# Substitutions in a nanobody against a cupin domain-containing protein

The target is a cupin domain-containing protein from Xanthomonadales.

Target sequence: MAFEGDASEAFAEVAPYRDGAVYVSYYSGSSEWERHPNGDEVVMVLEGTTTVILLGNAGEERFSLVEQELIVIPKGVWHRFEGSDRLKVMTITPQPTEHSLDTPTT

Starting nanobody, numbered sequentially: QLQLVESGGGLVQAGGSMRLSCAASGFTFIASMGWHRQAPGKQRELVAKIYAGRTKYDDSVKGRFTISRDNTKNTVYLQMNSLKVEDTAVYYCAAIEFQWEGNETYWGQGTQVTVSS

The two are predicted to dock like this:
Amino acid sequence: MAFEGDASEAFAEVAPYRDGAVYVSYYSGSSEWERHPNGDEVVMVLEGTTTVILLGNAGEERFSLVEQELIVIPKGVWHRFEGSDRLKVMTITPQPTEHSLDTPTT
Amino acid sequence: QLQLVESGGGLVQAGGSMRLSCAASGFTFIASMGWHRQAPGKQRELVAKIYAGRTKYDDSVKGRFTISRDNTKNTVYLQMNSLKVEDTAVYYCAAIEFQWEGNETYWGQGTQVTVSS
């Protein structure tokens, strides 16, 4: 079954990569807001679906992703995963990661 | 064979310190590790957890307990300072292993911590 709960608890590190790591996860639900001040993040959907929300100066931009689609999330951009449905995902994520429970101000 | 083995428990006087260790073996990809405790007559409760560079603590232990993880050994530690009698409990290590079929939670057998006045 897909993990249900705080999505960040479901990401396992596969291998270090540069100043971050390659992660995998299998979960349903939504994540907190995150950003990665040191670099861009690759998010690749392996199975299931999600919506990635990027927070820009002009508001939210939403990207629906399905199997075999990916997005590159720019350095420093606040983002969250919303409504992930049995999502199997791989990311290449630079660290550190900053988190916010509330919608951050840009 | 997946196994979590706690060590480091025992008897300590109030105000003292103790460090618990939990070694994970047989795991491929661990998403998170943590500590729970169960005092006599009470339900098991979260003490601390560590995942993806983050830590969370129960309010009753903040500032006194520190969780850390050595990824090279798949070992998690709980440094317990300024111990109180109410910290007396069996402490259980927990790990969530990532699996493509679904994550699974594994528990250790527990280690007794007794804080005497």

All structures and outcomes here come from computed predictions of the interface, not from measurements.

## 1. Positions 51 and 102

With glycine in place of the binder's Tyr51 and serine in place of Gly102, computed binding goes down sharply from the starting design, which remains the reference. Tyr51, in CDR2, rests against target Ser8 and Glu9, while Gly102, in CDR3, only grazes the target. Losing the ring's packing is a plausible cost, but the two effects cannot be separated.

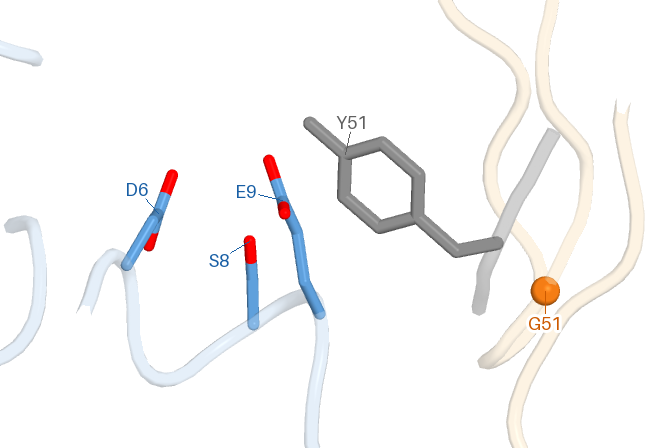
Glycine (orange) in place of Tyr51 (gray), with target Asp6, Ser8 and Glu9 (blue). Throughout, dashed lines are the polar contacts of just the one model drawn; the discussion ignores those that don't recur across predictions.

## 2. Positions 99 and 100

Leucine in place of both Gln99 and Trp100 is expected to hurt. Within CDR3, Gln99 hardly reaches target Tyr26, but Trp100 lies against target Val24, Leu46 and Lys88, with a backbone hydrogen bond to Lys88. Leucine is hydrophobic too, yet may be too small to cover this patch.

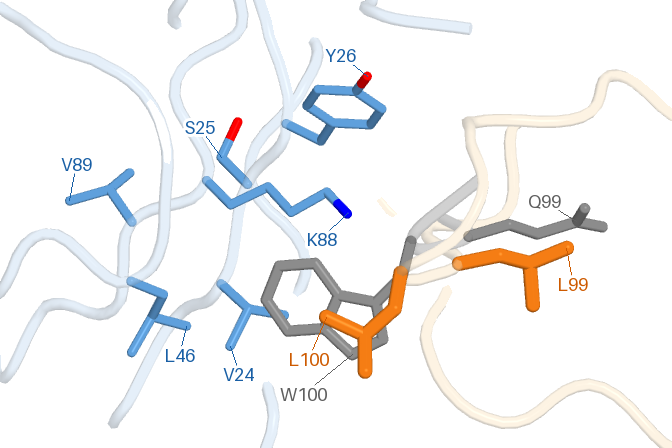
Leucines in place of Gln99 and Trp100, with target Val24, Tyr26, Leu46 and Lys88.

## 3. Positions 29 and 32

This mutant has glutamate in place of Phe29 and valine in place of Ser32, both in CDR1. Predicted affinity is much lower. Phe29 contacts target Val14, whereas Ser32 only brushes target Glu9. A charged group probably suits the nonpolar Val14 poorly, though the binder's new valine may contribute.

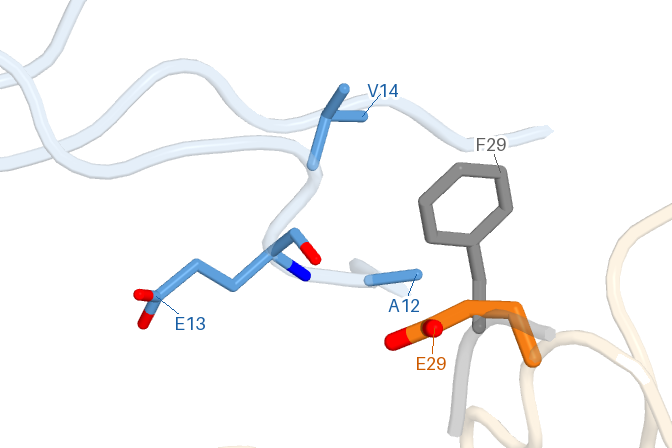
Glutamate in place of Phe29, with target Ala12, Glu13 and Val14.

## 4. Positions 31 and 100

Tyrosine in place of Ala31, with alanine in place of Trp100, is predicted to be strongly deleterious. Ala31, in CDR1, fits against target Ala10 and Ala12. Tyrosine could crowd that spot while alanine strips away the tryptophan's packing, but the mutant cannot be placed reliably on the target.

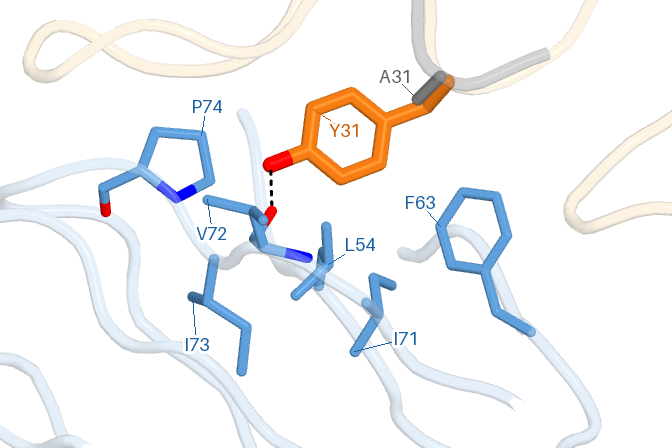
Tyrosine in place of Ala31, with the old binder overlaid on the new pose and target Leu54, Phe63 and Ile71 drawn.

## 5. Position 51

Glutamate in place of Tyr51 makes predicted affinity far lower. The ring that lies against target Ser8 and Glu9 gives way to a carboxylate. Repulsion from Glu9 is a likely reason, possibly alongside lost packing.

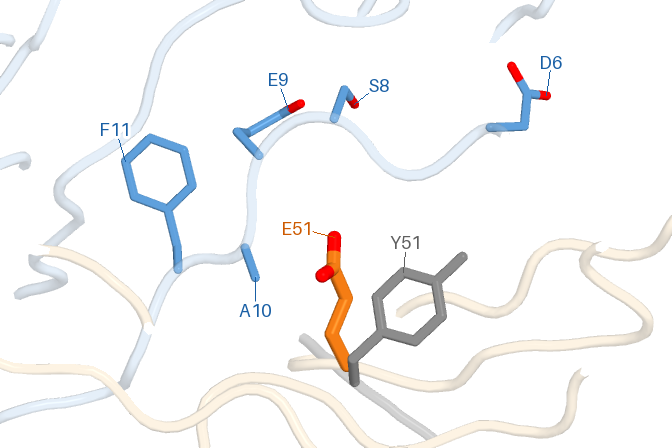
Glutamate in place of Tyr51, with target Asp6, Ser8 and Glu9.

## 6. Positions 56 and 98

With valine in place of Lys56 and methionine in place of Phe98, computed binding goes down steeply. Lys56, in CDR2, forms a salt bridge with target Asp6, and Phe98, in CDR3, nestles against target Ala12, Val24, Ser25 and Tyr26. Valine lacks the charge and methionine the flat ring, so either could be responsible.

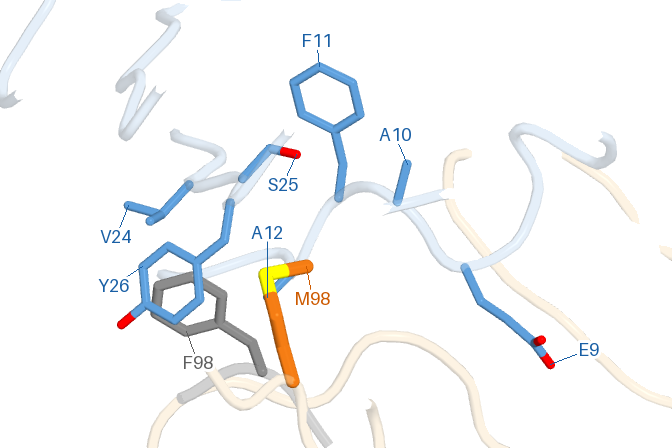
Methionine in place of Phe98, with target Ala12, Val24, Ser25 and Tyr26.

## 7. Positions 32 and 56

Glutamate in place of Ser32 and arginine in place of Lys56 are together expected to hurt badly. Arginine keeps the charge that pairs with target Asp6, although its shape differs. Ser32 sits beside target Glu9, where an added acid may be repelled. Neither substitution is tested alone.

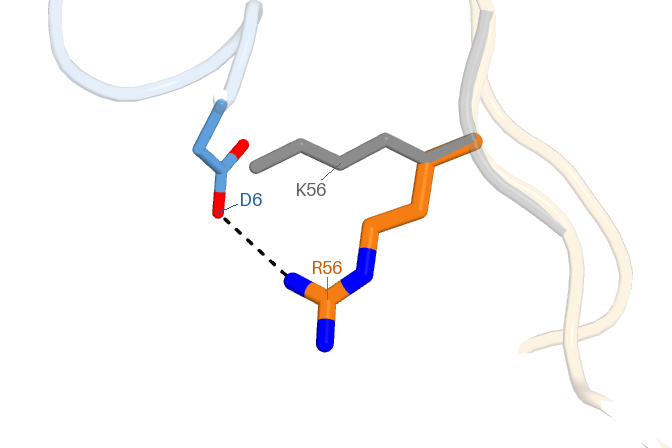
Arginine in place of Lys56, with target Asp6 and the old binder overlaid on the new pose.

## 8. Positions 100 and 101

Here leucine stands in place of Trp100 and isoleucine in place of Glu101, and predicted affinity is much lower. Leucine again shrinks the side chain facing target Val24, Leu46 and Lys88. Glu101 hydrogen-bonds to target Met1, backbone to backbone. Isoleucine could do that in principle, so any further cost may involve the shape of CDR3.

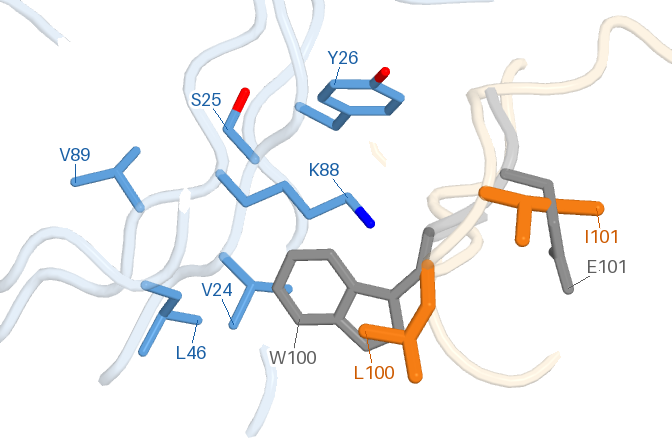
Leucine in place of Trp100 and isoleucine in place of Glu101, with target Val24, Leu46 and Lys88.

## 9. Position 103

Glycine in place of Asn103 is predicted to be highly deleterious. This CDR3 asparagine only skims target Met1, Phe3, Ala10 and Tyr26, so its contacts do not explain the size of the loss. Glycine may make the loop too flexible.

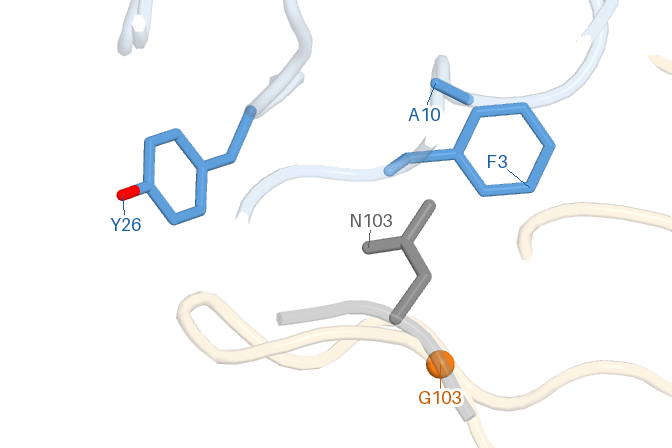
Glycine in place of Asn103, with target Phe3, Ala10 and Tyr26.

## 10. Position 98

With tyrosine in place of Phe98, computed binding goes down sharply. The only addition is a hydroxyl, on a ring that sits against target Ala12, Val24, Ser25 and Tyr26. The site probably lacks either room or a hydrogen-bond partner for it.

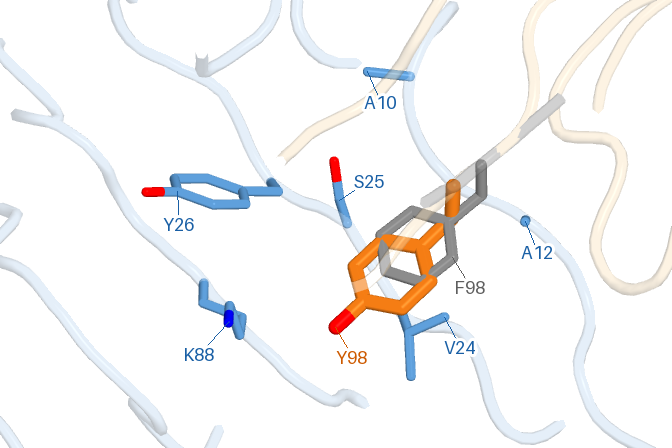
Tyrosine in place of Phe98, with target Ala12, Val24, Ser25 and Tyr26.

## 11. Position 31

Tryptophan in place of Ala31 is expected to hurt greatly. Alanine's methyl group already reaches target Ala10 and Ala12, so a bulky indole probably holds the surfaces apart. The tyrosine in mutant 4 fits the same reading.

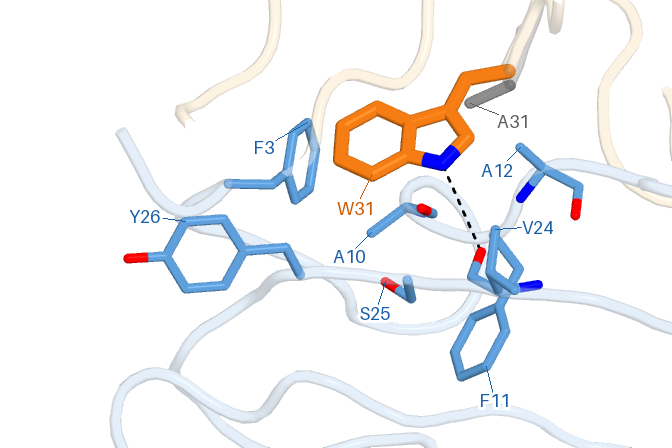
Tryptophan in place of Ala31, with target Ala10, Phe11 and Ala12.

## 12. Positions 29 and 96

This mutant has tyrosine in place of Phe29 and leucine in place of Ile96. Predicted affinity is much higher, and it becomes the reference. Tyr29 keeps the contact with target Val14, and Leu96, in CDR3, keeps that with target Phe3.

Elsewhere, the binder's Asn103 gains hydrogen bonds to the backbone of target Met1 and Tyr26. Its Lys56 loses the salt bridge to target Asp6, and its Glu101 the backbone bond to Met1. The interface may be settling differently, but neither substitution can take the credit alone.

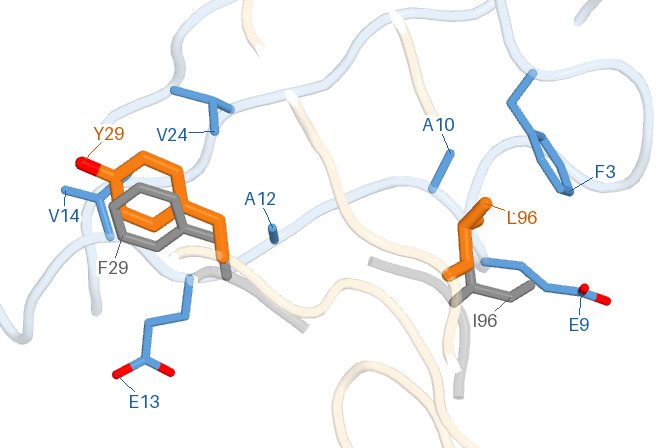
Tyrosine in place of Phe29 and leucine in place of Ile96, with target Phe3 and Val14.

## 13. Position 51

Asparagine in place of Tyr51 is predicted to be beneficial, and it joins the reference. Where tyrosine offers packing, asparagine hydrogen-bonds to the backbone of target Ser8, Glu9 and Phe11 while still touching Glu9. A short, neutral amide seems to suit this backbone in a way that glycine and glutamate cannot.

Nearby, binder Ser32 gains packing and a backbone hydrogen bond with target Glu9, and binder Ala52 meets target Tyr23. In exchange, binder Arg54 loses hydrogen bonds to target Ser8 and His99, and binder Lys56 a salt bridge to Glu9.

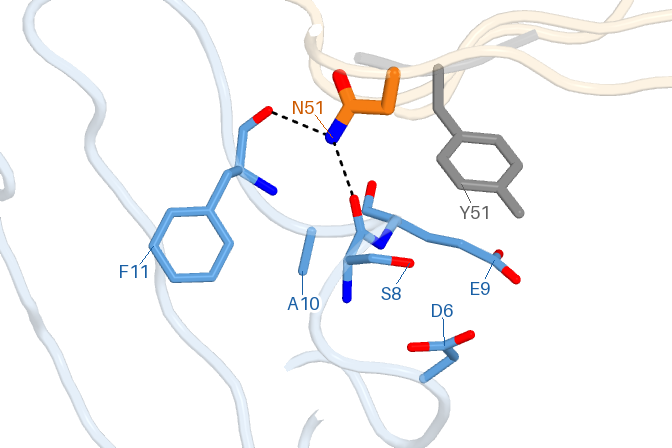
Asparagine in place of Tyr51, with target Ser8, Glu9 and Phe11.

## 14. Positions 51 and 56

With isoleucine in place of Asn51 and histidine in place of Lys56, predicted affinity is far lower, so the reference stands. Isoleucine's side chain cannot reproduce the amide's bonds to the target backbone. In this reference Lys56 forms salt bridges with target Asp6 and Glu32, which a mostly uncharged histidine would replace poorly. Both losses may matter.

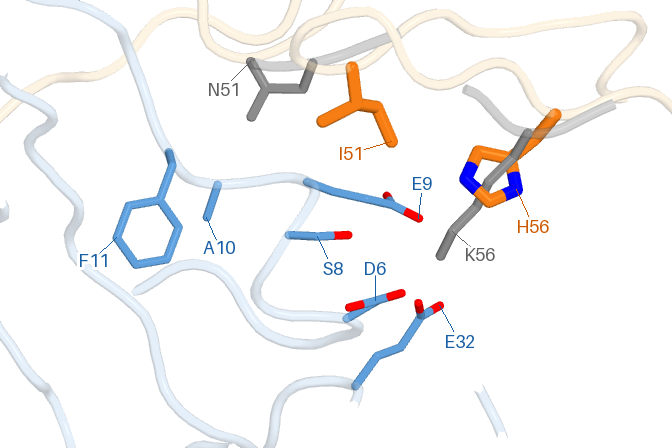
Isoleucine in place of Asn51 and histidine in place of Lys56, with target Asp6, Ser8, Glu9 and Glu32.

## 15. Positions 29 and 103

Phenylalanine in place of Tyr29, with serine in place of Asn103, is expected to help, and both are carried forward. The restored Phe29 still meets target Val14. Asn103 touches target Phe3 and bonds to the backbone of target Met1 and Tyr26, whereas Ser103 only grazes Met1. Binder Asn51 also loses its packing against target Glu9, as does binder Phe98 against Tyr26. These thinner contacts do not explain the gain.

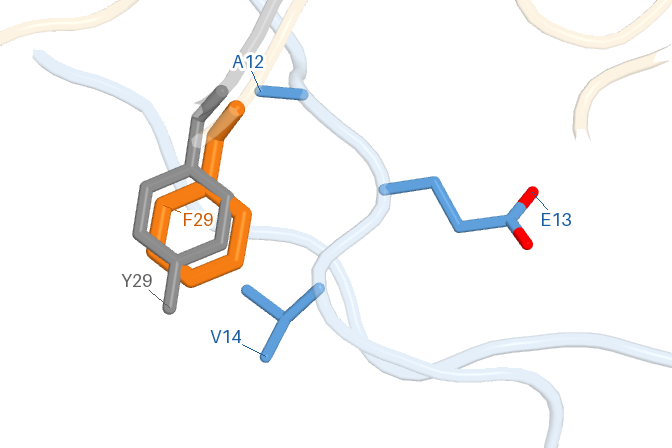
Phenylalanine in place of Tyr29, with target Ala12, Glu13 and Val14.

## 16. Position 100

With aspartate in place of Trp100, computed binding goes down steeply, and the reference is unchanged. A small, charged group replaces the broad ring against target Val24, Leu46 and Lys88. Together with the leucine and alanine mutants, this suggests that the patch needs a large nonpolar surface, despite its lysine.

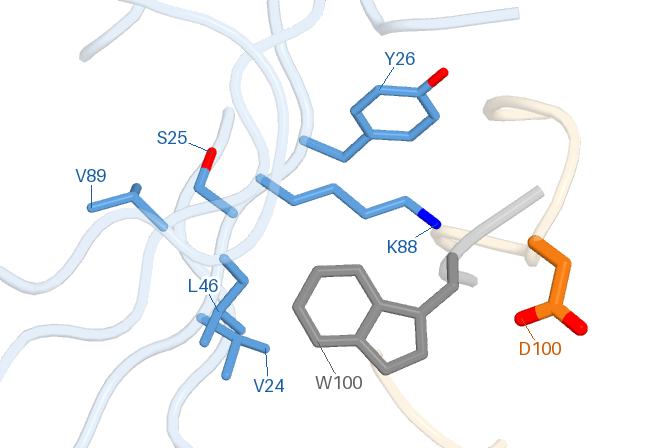
Aspartate in place of Trp100, with target Val24, Leu46 and Lys88.

## What this target wants from a binder

The best design is mutant 15, whose predicted affinity is far higher than the starting nanobody's. It carries asparagine in place of Tyr51, leucine in place of Ile96 and serine in place of Asn103, and its interface is modelled with confidence.

Final sequence: QLQLVESGGGLVQAGGSMRLSCAASGFTFIASMGWHRQAPGKQRELVAKINAGRTKYDDSVKGRFTISRDNTKNTVYLQMNSLKVEDTAVYYCAALEFQWEGSETYWGQGTQVTVSS

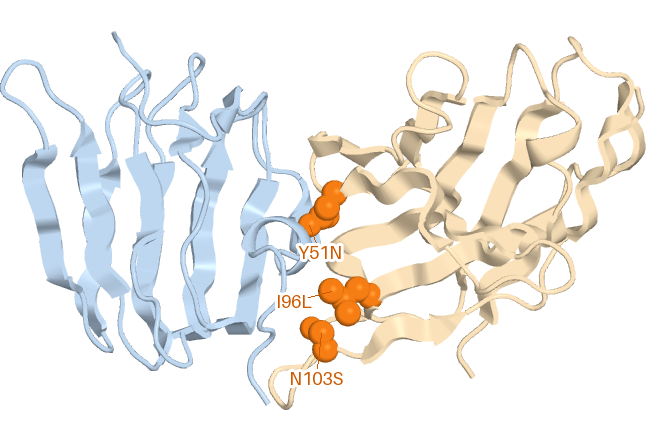
The final complex, with the target pale blue, the binder pale orange, and binder Asn51, Leu96 and Ser103 as orange spheres.

The predictions favor hydrophobic side chains that fit closely. The binder's Phe98 covers target Ala12, Val24 and Ser25, and its Trp100 covers target Val24, Leu46 and Lys88. An aromatic ring at binder position 29 meets target Val14, and a small Ala31 fits against target Ala10 and Ala12. Binder Leu96 contacts target Phe3, though neither it nor Ser103 is tested alone.

In CDR2, they favor a short, neutral amide at position 51 to bond with the backbone of target Ser8, Glu9 and Phe11. The best design also keeps its positive Lys49, Arg54 and Lys56 opposite target Glu9, Glu32 and Asp6, respectively.

Single substitutions argue against bulk at binder position 31, a ring hydroxyl at 98, acids at 51 or 100, and glycine at 103. With less certainty, paired substitutions argue against acids at 29 or 32 and against replacing Lys56.